# Designing a minibinder against TrfB

The target is a TrfB transcriptional repressor protein domain-containing protein from Methylococcaceae.

Target sequence: MADADFSRAYAMSPAPEIDNELFERVSRQLRRWSDRSIGVAKSIIIDGLSLSEAASKHDMSPQQANVIRARFVEKADKVRLESFMEREKPKRPNVELDAFKPEILILDEKGYTVEQIISFLAENNVIATATTIRNFLKGN

Starting binder sequence: MSEKAIKALSKAMGKAYAKAARIAIEEGLTTEKEIVKFFLGDYFPVDEDQPITANELRLLFGMDEFSDEELEELAKELEKIVLKVREELE

Predicted structure:
């Protein structure tokens, strides 16, 4: 269930602190928040006020302030992940061998050598080294 | 849908709206559209990827007596209304 993954991530405190740069980046994505709600989040997250102090400052209940804080943190986690994916690319796709994974595994199970597996793949226009096949069988 | 839960939520939201409207007017907002937008931004600061949850209804509106199933259903319906109202305001 999608909620289980999100709930687990949220419940796995402590999350990294939200510094000023991340706070401003998250705030720019929150087009449907009032200035008051952004202010509450800042009072708690950046300024370090308690829920009671932030709620009093912004004339709202501690429960409302806590909902606002939690939603901001949730969005910050998403922004942090987005920033990582913009900066980094996946390092482990092997799309050509994955397309033939069932066949490679069958050949290995039946006792064919790595060189015979290479020959099979070549007949199907896939070029692989022995090292690549060994790593595929070992780690995938 | 529970009629009791709908009435409880409506009463609590009415109080919340009245407070938000007073604050909005003090800050210089003058139209119904501005005041409704202010209220939604205060109580439902939601984007499409952050749905309204049963736990939030408990926290915001004192809905502790209702089951998770009742509140999840109510939260889904409330989210539809909030998004529709936002579309009409924008």
């Amino acid at each position: 269930m999608a909620d289980a993954d999100f709930s687990r991530a949220y419940a796995m405190s402590p999350a990294p602190e939200i510094d000023n740069e991340l706070f401003e980046r998250v705030s720019r994505q929150l087009r449907r928040w009032s200035d008051r709600s952004i202010g509450v989040a800042k009072s708690i997250i950046i300024d370090g006020l308690s829920l009671s102090e932030a709620a009093s400052k912004h004339d709202m209940s501690p429960q409302q302030a806590n909902v606002i804080r939690a939603r901001f943190v949730e969005k910050a986690d998403k922004v942090r992940l987005e920033s990582f994916m913009e900066r980094e690319k996946p390092k482990r796709p092997n799309v050509e061998l994955d397309a033939f994974k069932p066949e490679i595994l069958i050949l290995d199970e039946k006792g064919y050598t790595v060189e015979q597996i290479i020959s099979f793949l070549a007949e199907n226009n896939v070029i692989a080294t022995a090292t690549t096949i060994r790593n595929f069988l070992k780690g995938n | 849908m529970s009629e009791k839960a709908i009435k409880a939520l409506s009463k609590a939201m009415g109080k919340a709206y009245a407070k938000a409207a007073r604050i909005a007017i003090e800050e210089g907002l003058t139209t119904e559209k501005e005041i409704v937008k202010f209220f939604l931004g205060d109580y439902f600061p939601v984007d499409e990827d952050q749905p309204i949850t049963a736990n939030e209804l408990r926290l915001l509106f004192g809905m502790d007596e209702f089951s998770d199933e009742e509140l999840e259903e109510l939260a889904k319906e409330l989210e539809k209304i909030v998004l529709k109202v936002r579309e009409e305001l924008e």

Every structure here is predicted, and every verdict on binding is computed from those structures rather than measured.

## Helices 1 and 2

Q: The binder's D42, in helix 2, hydrogen-bonds to the target's S34, salt-bridges to R36 and reaches Q64 through its backbone. What happens to binding if we go with D42E?

A: It is predicted to improve. E42 keeps those links and also packs against the target's S34, while the binder's I23 now meets the target's R36. The extra methylene probably gives a closer fit with the same charge. D42E joins the parent sequence, the best design so far and the base for the next swap.

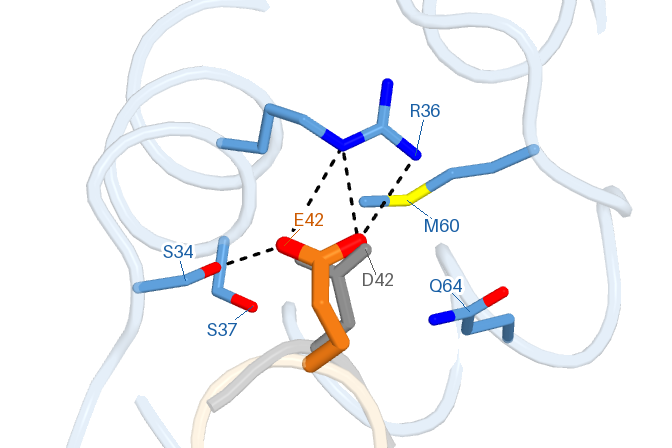
D42E beside the target's S34, R36 and Q64, with the old side chain gray, the new one orange and target residues blue. Only one of the repeated predictions is pictured each time, with dashes for its possible hydrogen bonds; the text follows the consensus of the predictions, so the two can differ.

Q: Next door, the binder's G41 makes backbone hydrogen bonds to the target's S34 and S37. Would G41V outcompete the parent sequence?

A: No, it is predicted to lose. V41 rests against the target's S34, but the hydrogen bonds are gone. Glycine likely lets the two backbones approach more closely than a side chain allows, so it stays.

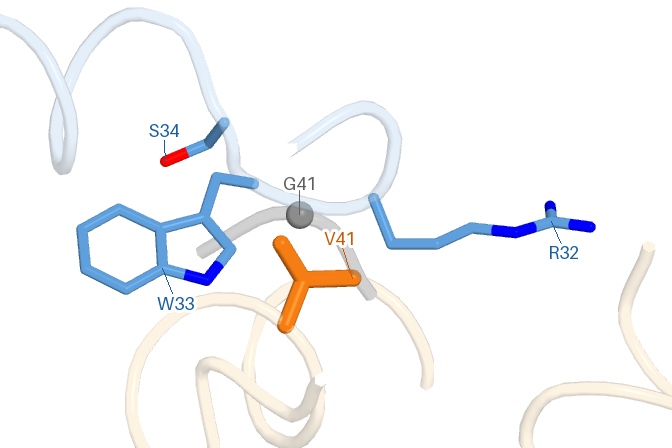
G41V with the target's R32, W33 and S34.

Q: In helix 1, the binder's I23 leans on the target's R36. If we introduce I23Y, should we expect an improvement?

A: No, expect a decline. Y23 still touches that arginine, and the contacts offer no clear reason for the drop. We keep I23.

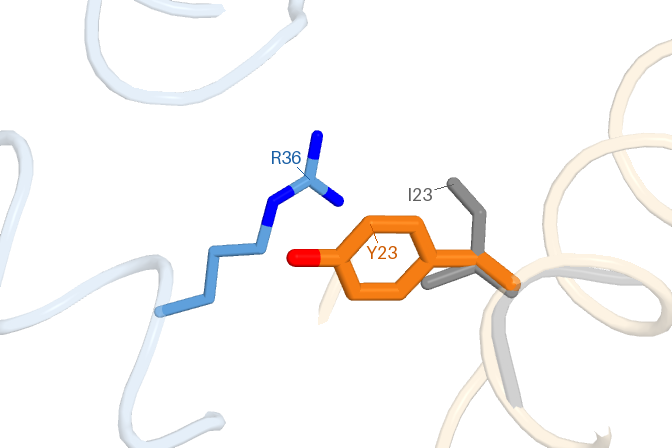
I23Y by the target's R36, with the old binder laid onto the new pose.

Q: The binder's K19, also in helix 1, hydrogen-bonds to the backbone of the target's D59. Is the effect of K19R on affinity positive, negative or null?

A: Null, by prediction. R19 keeps the hydrogen bond and adds a salt bridge to the target's D59, but brings its positive charge near the target's R36. Attraction and repulsion may cancel, and K19 stays.

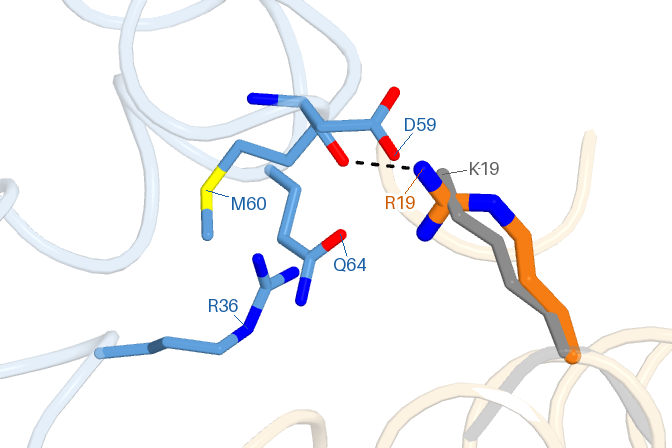
K19R near the target's R36 and D59, with the old binder laid onto the new pose.

Q: The binder's E42 engages the target's S34, R36 and Q64. Is the design a worse binder after E42V?

A: Yes, it is predicted to bind far worse. No reliable bound arrangement emerges, so there are no new contacts to read. Valine's side chain can form neither a salt bridge nor a hydrogen bond, which probably removes an anchor. E42 remains.

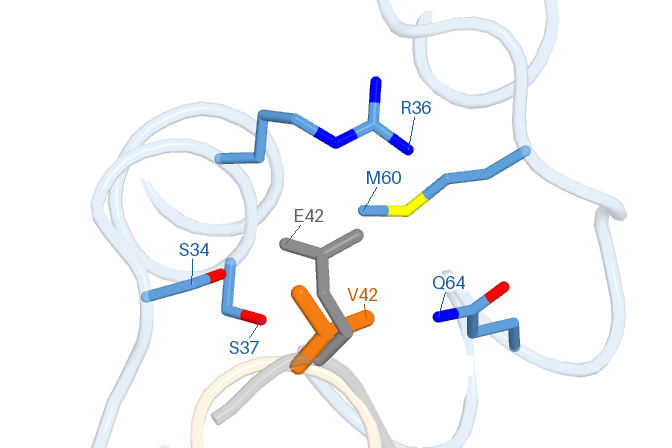
E42V laid onto the earlier design's pose, near the target's S34, R36 and Q64.

Q: The binder's Y43, in helix 2, lies against the target's Q64. Does binding go down after Y43H?

A: Yes, it goes down in the model. H43 still meets that glutamine, while elsewhere the binder's R86 loses a hydrogen bond to the backbone of the target's R32. The smaller, more polar ring may support the interface less well, so Y43 is retained.

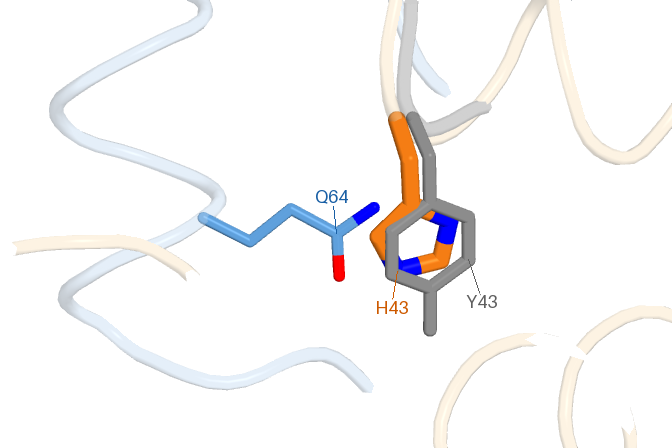
Y43H next to the target's Q64.

Q: Back in helix 1, the binder's I23 touches the target's R36. What happens with I23F?

A: Predicted binding is roughly unchanged, and I23 stays. F23 packs against both R36 and D59 of the target. Since this ring is tolerated, tyrosine's trouble may lie in its hydroxyl rather than its bulk.

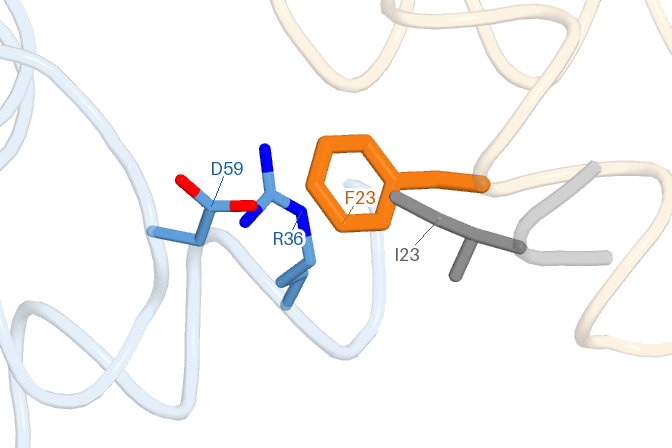
I23F with the target's R36 and D59.

Q: The binder's E42 pairs with the target's R36 and hydrogen-bonds to its S34. Would E42K outcompete the parent sequence?

A: No, it is expected to lose by a wide margin, and the model finds no convincing way to dock it. Lysine would put a positive charge beside the target's arginine. Together with the valine result, this suggests that position 42 needs an acid, so we keep glutamate.

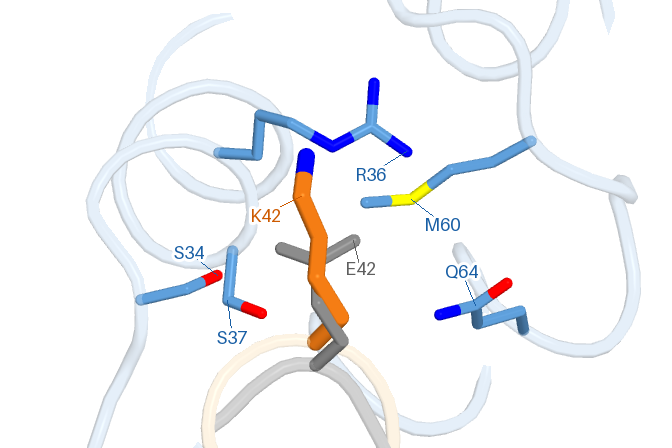
E42K laid onto the earlier design's pose, near the target's S34, R36 and Q64.

## Packing from helices 3 and 2

Q: In helix 3, the binder's L60 sits against the target's Q64 and V67. If we introduce L60R, should we expect an improvement?

A: No, expect a steep decline. The predicted complex is too uncertain to interpret. A long, charged side chain is probably a poor match for the target's nonpolar V67, and L60 holds its place.

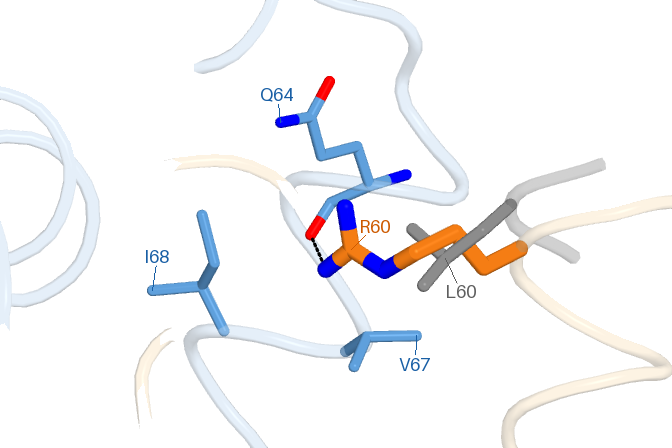
L60R with the target's Q64, V67 and I68.

Q: The binder's F38, in helix 2, packs against the target's S34 and R36. Is the effect of F38H positive, negative or null?

A: Negative, according to the prediction. H38 only grazes those two residues, and the binder's K19 ends up near the like charge of the target's R36. Phenylalanine's larger, nonpolar ring seems to fill this spot better, so it stays.

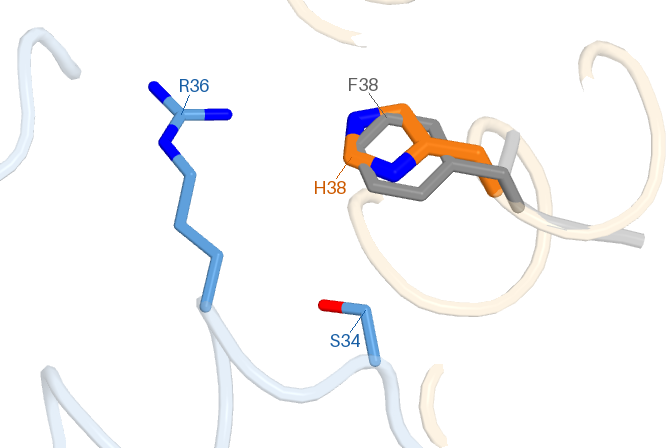
F38H beside the target's S34 and R36.

## Helix 4 and the loops

Q: The binder's E79, in helix 4, has no lasting contact with the target. Is the design a worse binder after E79F?

A: No, it is predicted to bind better, and E79F enters the parent sequence. F79 makes no steady target contact either, though the binder's D47 gains a salt bridge to the target's K75. That bridge also appears in the weaker G41V and I23Y variants, so it hardly explains the gain. The effect may be indirect.

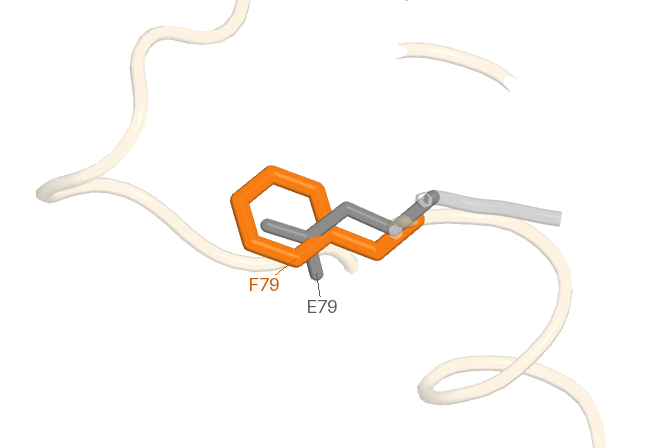
E79F, with no target residue close enough to draw.

Q: The binder's D47, in the loop after helix 2, now has that salt bridge to the target's K75. Does D47Q bring binding down?

A: Yes, predicted binding falls. Q47 gives up the bridge and touches the target's L30 instead. A neutral amide probably suits this arginine- and lysine-rich neighborhood less well than an acid, and D47 is kept.

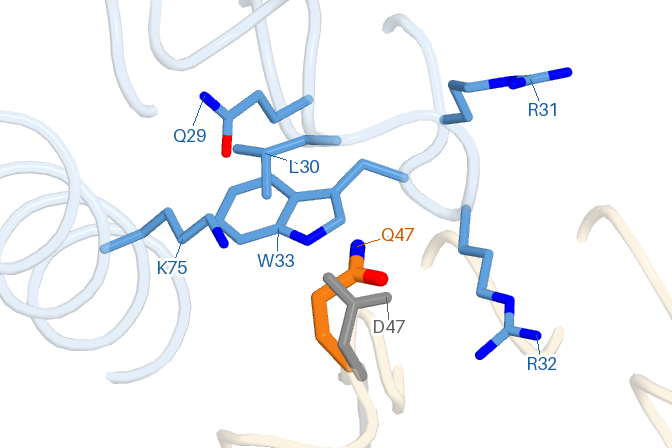
D47Q with the target's L30, R31, R32 and K75.

Q: In helix 4, the binder's R86 packs against the target's R32, placing two positive charges close together. What happens if we go with R86W?

A: Binding improves in the model, and R86W is carried forward. W86 keeps the packing without the repulsion, and an aromatic ring is a good general partner for arginine, which may explain the gain. The binder's P45 and V46 also pick up contacts with the target's R32, and its Q50 with the target's K75. In exchange, the binder's F38 and V46 let go of the target's S34 and R71, respectively.

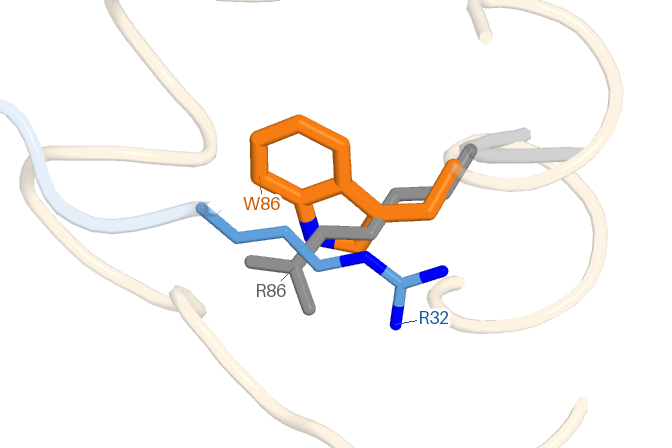
R86W next to the target's R32.

Q: The binder's L29 sits in a loop and makes no consistent contact with the target. Would L29K outcompete the parent sequence?

A: Plausibly not; the predictions look evenly matched. K29 finds no partner on the target either, which is probably why the added charge matters little. L29 stays.

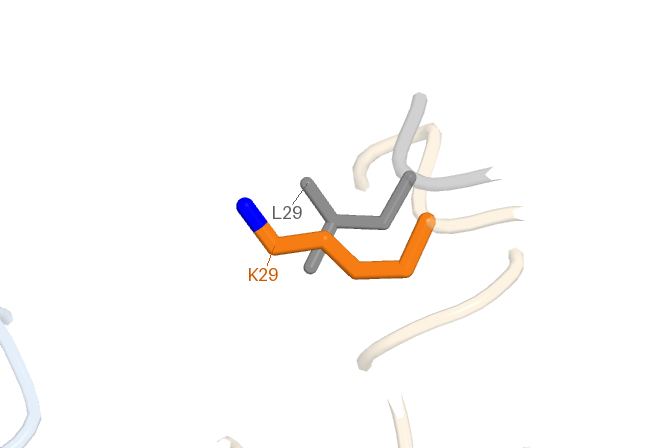
L29K, with no target residue within drawing range.

## The end of helix 2 and the loop beyond

Q: The binder's loop residue P45 nestles against the target's R32 and W33, with a backbone hydrogen bond to W33. If we introduce P45V, should we expect an improvement?

A: No, expect a large decline. V45 touches the target's W33 and R71, but loses R32 and the hydrogen bond. The backbone pairing between the binder's G41 and the target's S34 also breaks. Proline's rigid ring likely holds this stretch in shape, so we keep it.

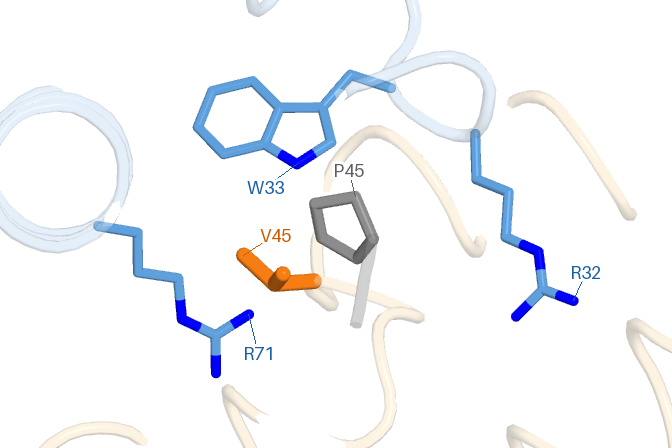
P45V with the target's R32, W33 and R71.

Q: The binder's G41 pairs backbone to backbone with the target's S34 and hydrogen-bonds to its S37. Is the effect of G41L positive, negative or null?

A: Strongly negative, as modelled. L41 packs against the target's R32, W33 and S34, but the backbone bonds vanish and the binder's E42 loses its hold on the target's S34. New salt bridges from the binder's E48 to the target's R31 and R32 do not compensate. As with valine, the side chain seems to get in the way, and G41 remains.

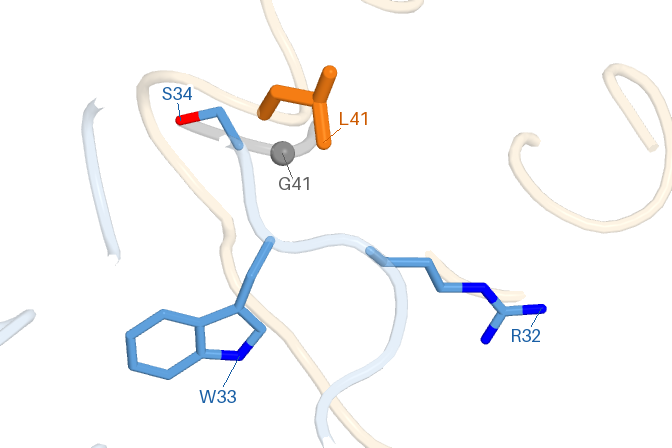
G41L with the target's R32, W33 and S34.

Q: The binder's loop residue D49 salt-bridges to the target's K75, and its backbone hydrogen-bonds to the target's K78. Is the design a worse binder after D49Y?

A: No, it is predicted to bind about the same, so D49 stays. Y49 keeps the backbone bond, although the salt bridge disappears and the binder's Q50 stops packing on the target's K75. That bridge appears dispensable.

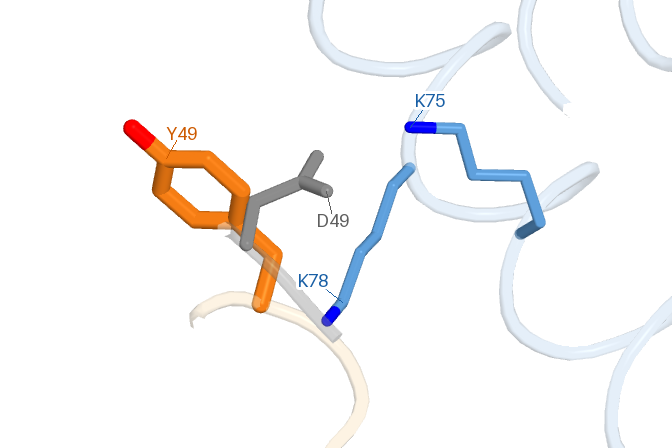
D49Y near the target's K75 and K78.

## What this target wants

The best design carries D42E, E79F and R86W. It is predicted to bind far better than the starting sequence, with a confidently modelled interface.

Final binder sequence: MSEKAIKALSKAMGKAYAKAARIAIEEGLTTEKEIVKFFLGEYFPVDEDQPITANELRLLFGMDEFSDEELEELAKELFKIVLKVWEELE

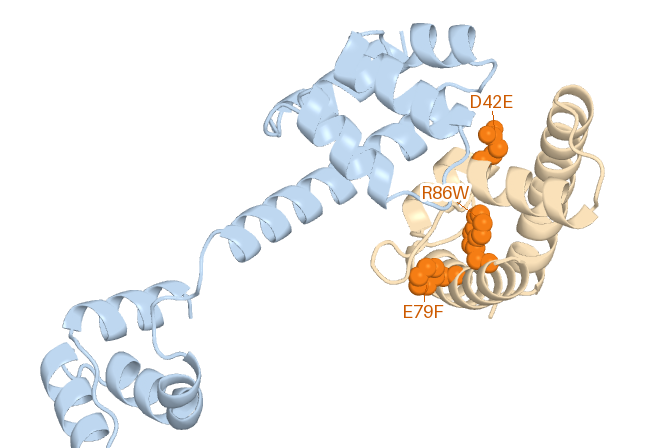
The final complex, with the target pale blue, the binder pale orange and the side chains that differ from the start as orange spheres.

The predictions favor a close fit to the target's R32 to S37 stretch. On the binder, that means glycine at 41 for backbone pairing, proline at 45 against the target's W33, and an acid at 42, preferably glutamate, for the target's S34 and R36. They also favor phenylalanine at 38 and isoleucine or phenylalanine at 23 beside the target's R36, and tryptophan over arginine at 86 against its R32.

Along the target's Q64 and V67, the models prefer the binder's Y43 and L60. The binder's Q50, P51, E56 and L59 add contacts from the target's Q63 to K75, but are untested. An acid is favored at binder position 47, while the one at 49 looks optional. Phenylalanine at 79 helps for reasons that remain unclear.

The largest predicted losses mark what to avoid in the binder: a bulky side chain at 41, losing the acid at 42, valine in place of proline at 45, and arginine in place of leucine at 60.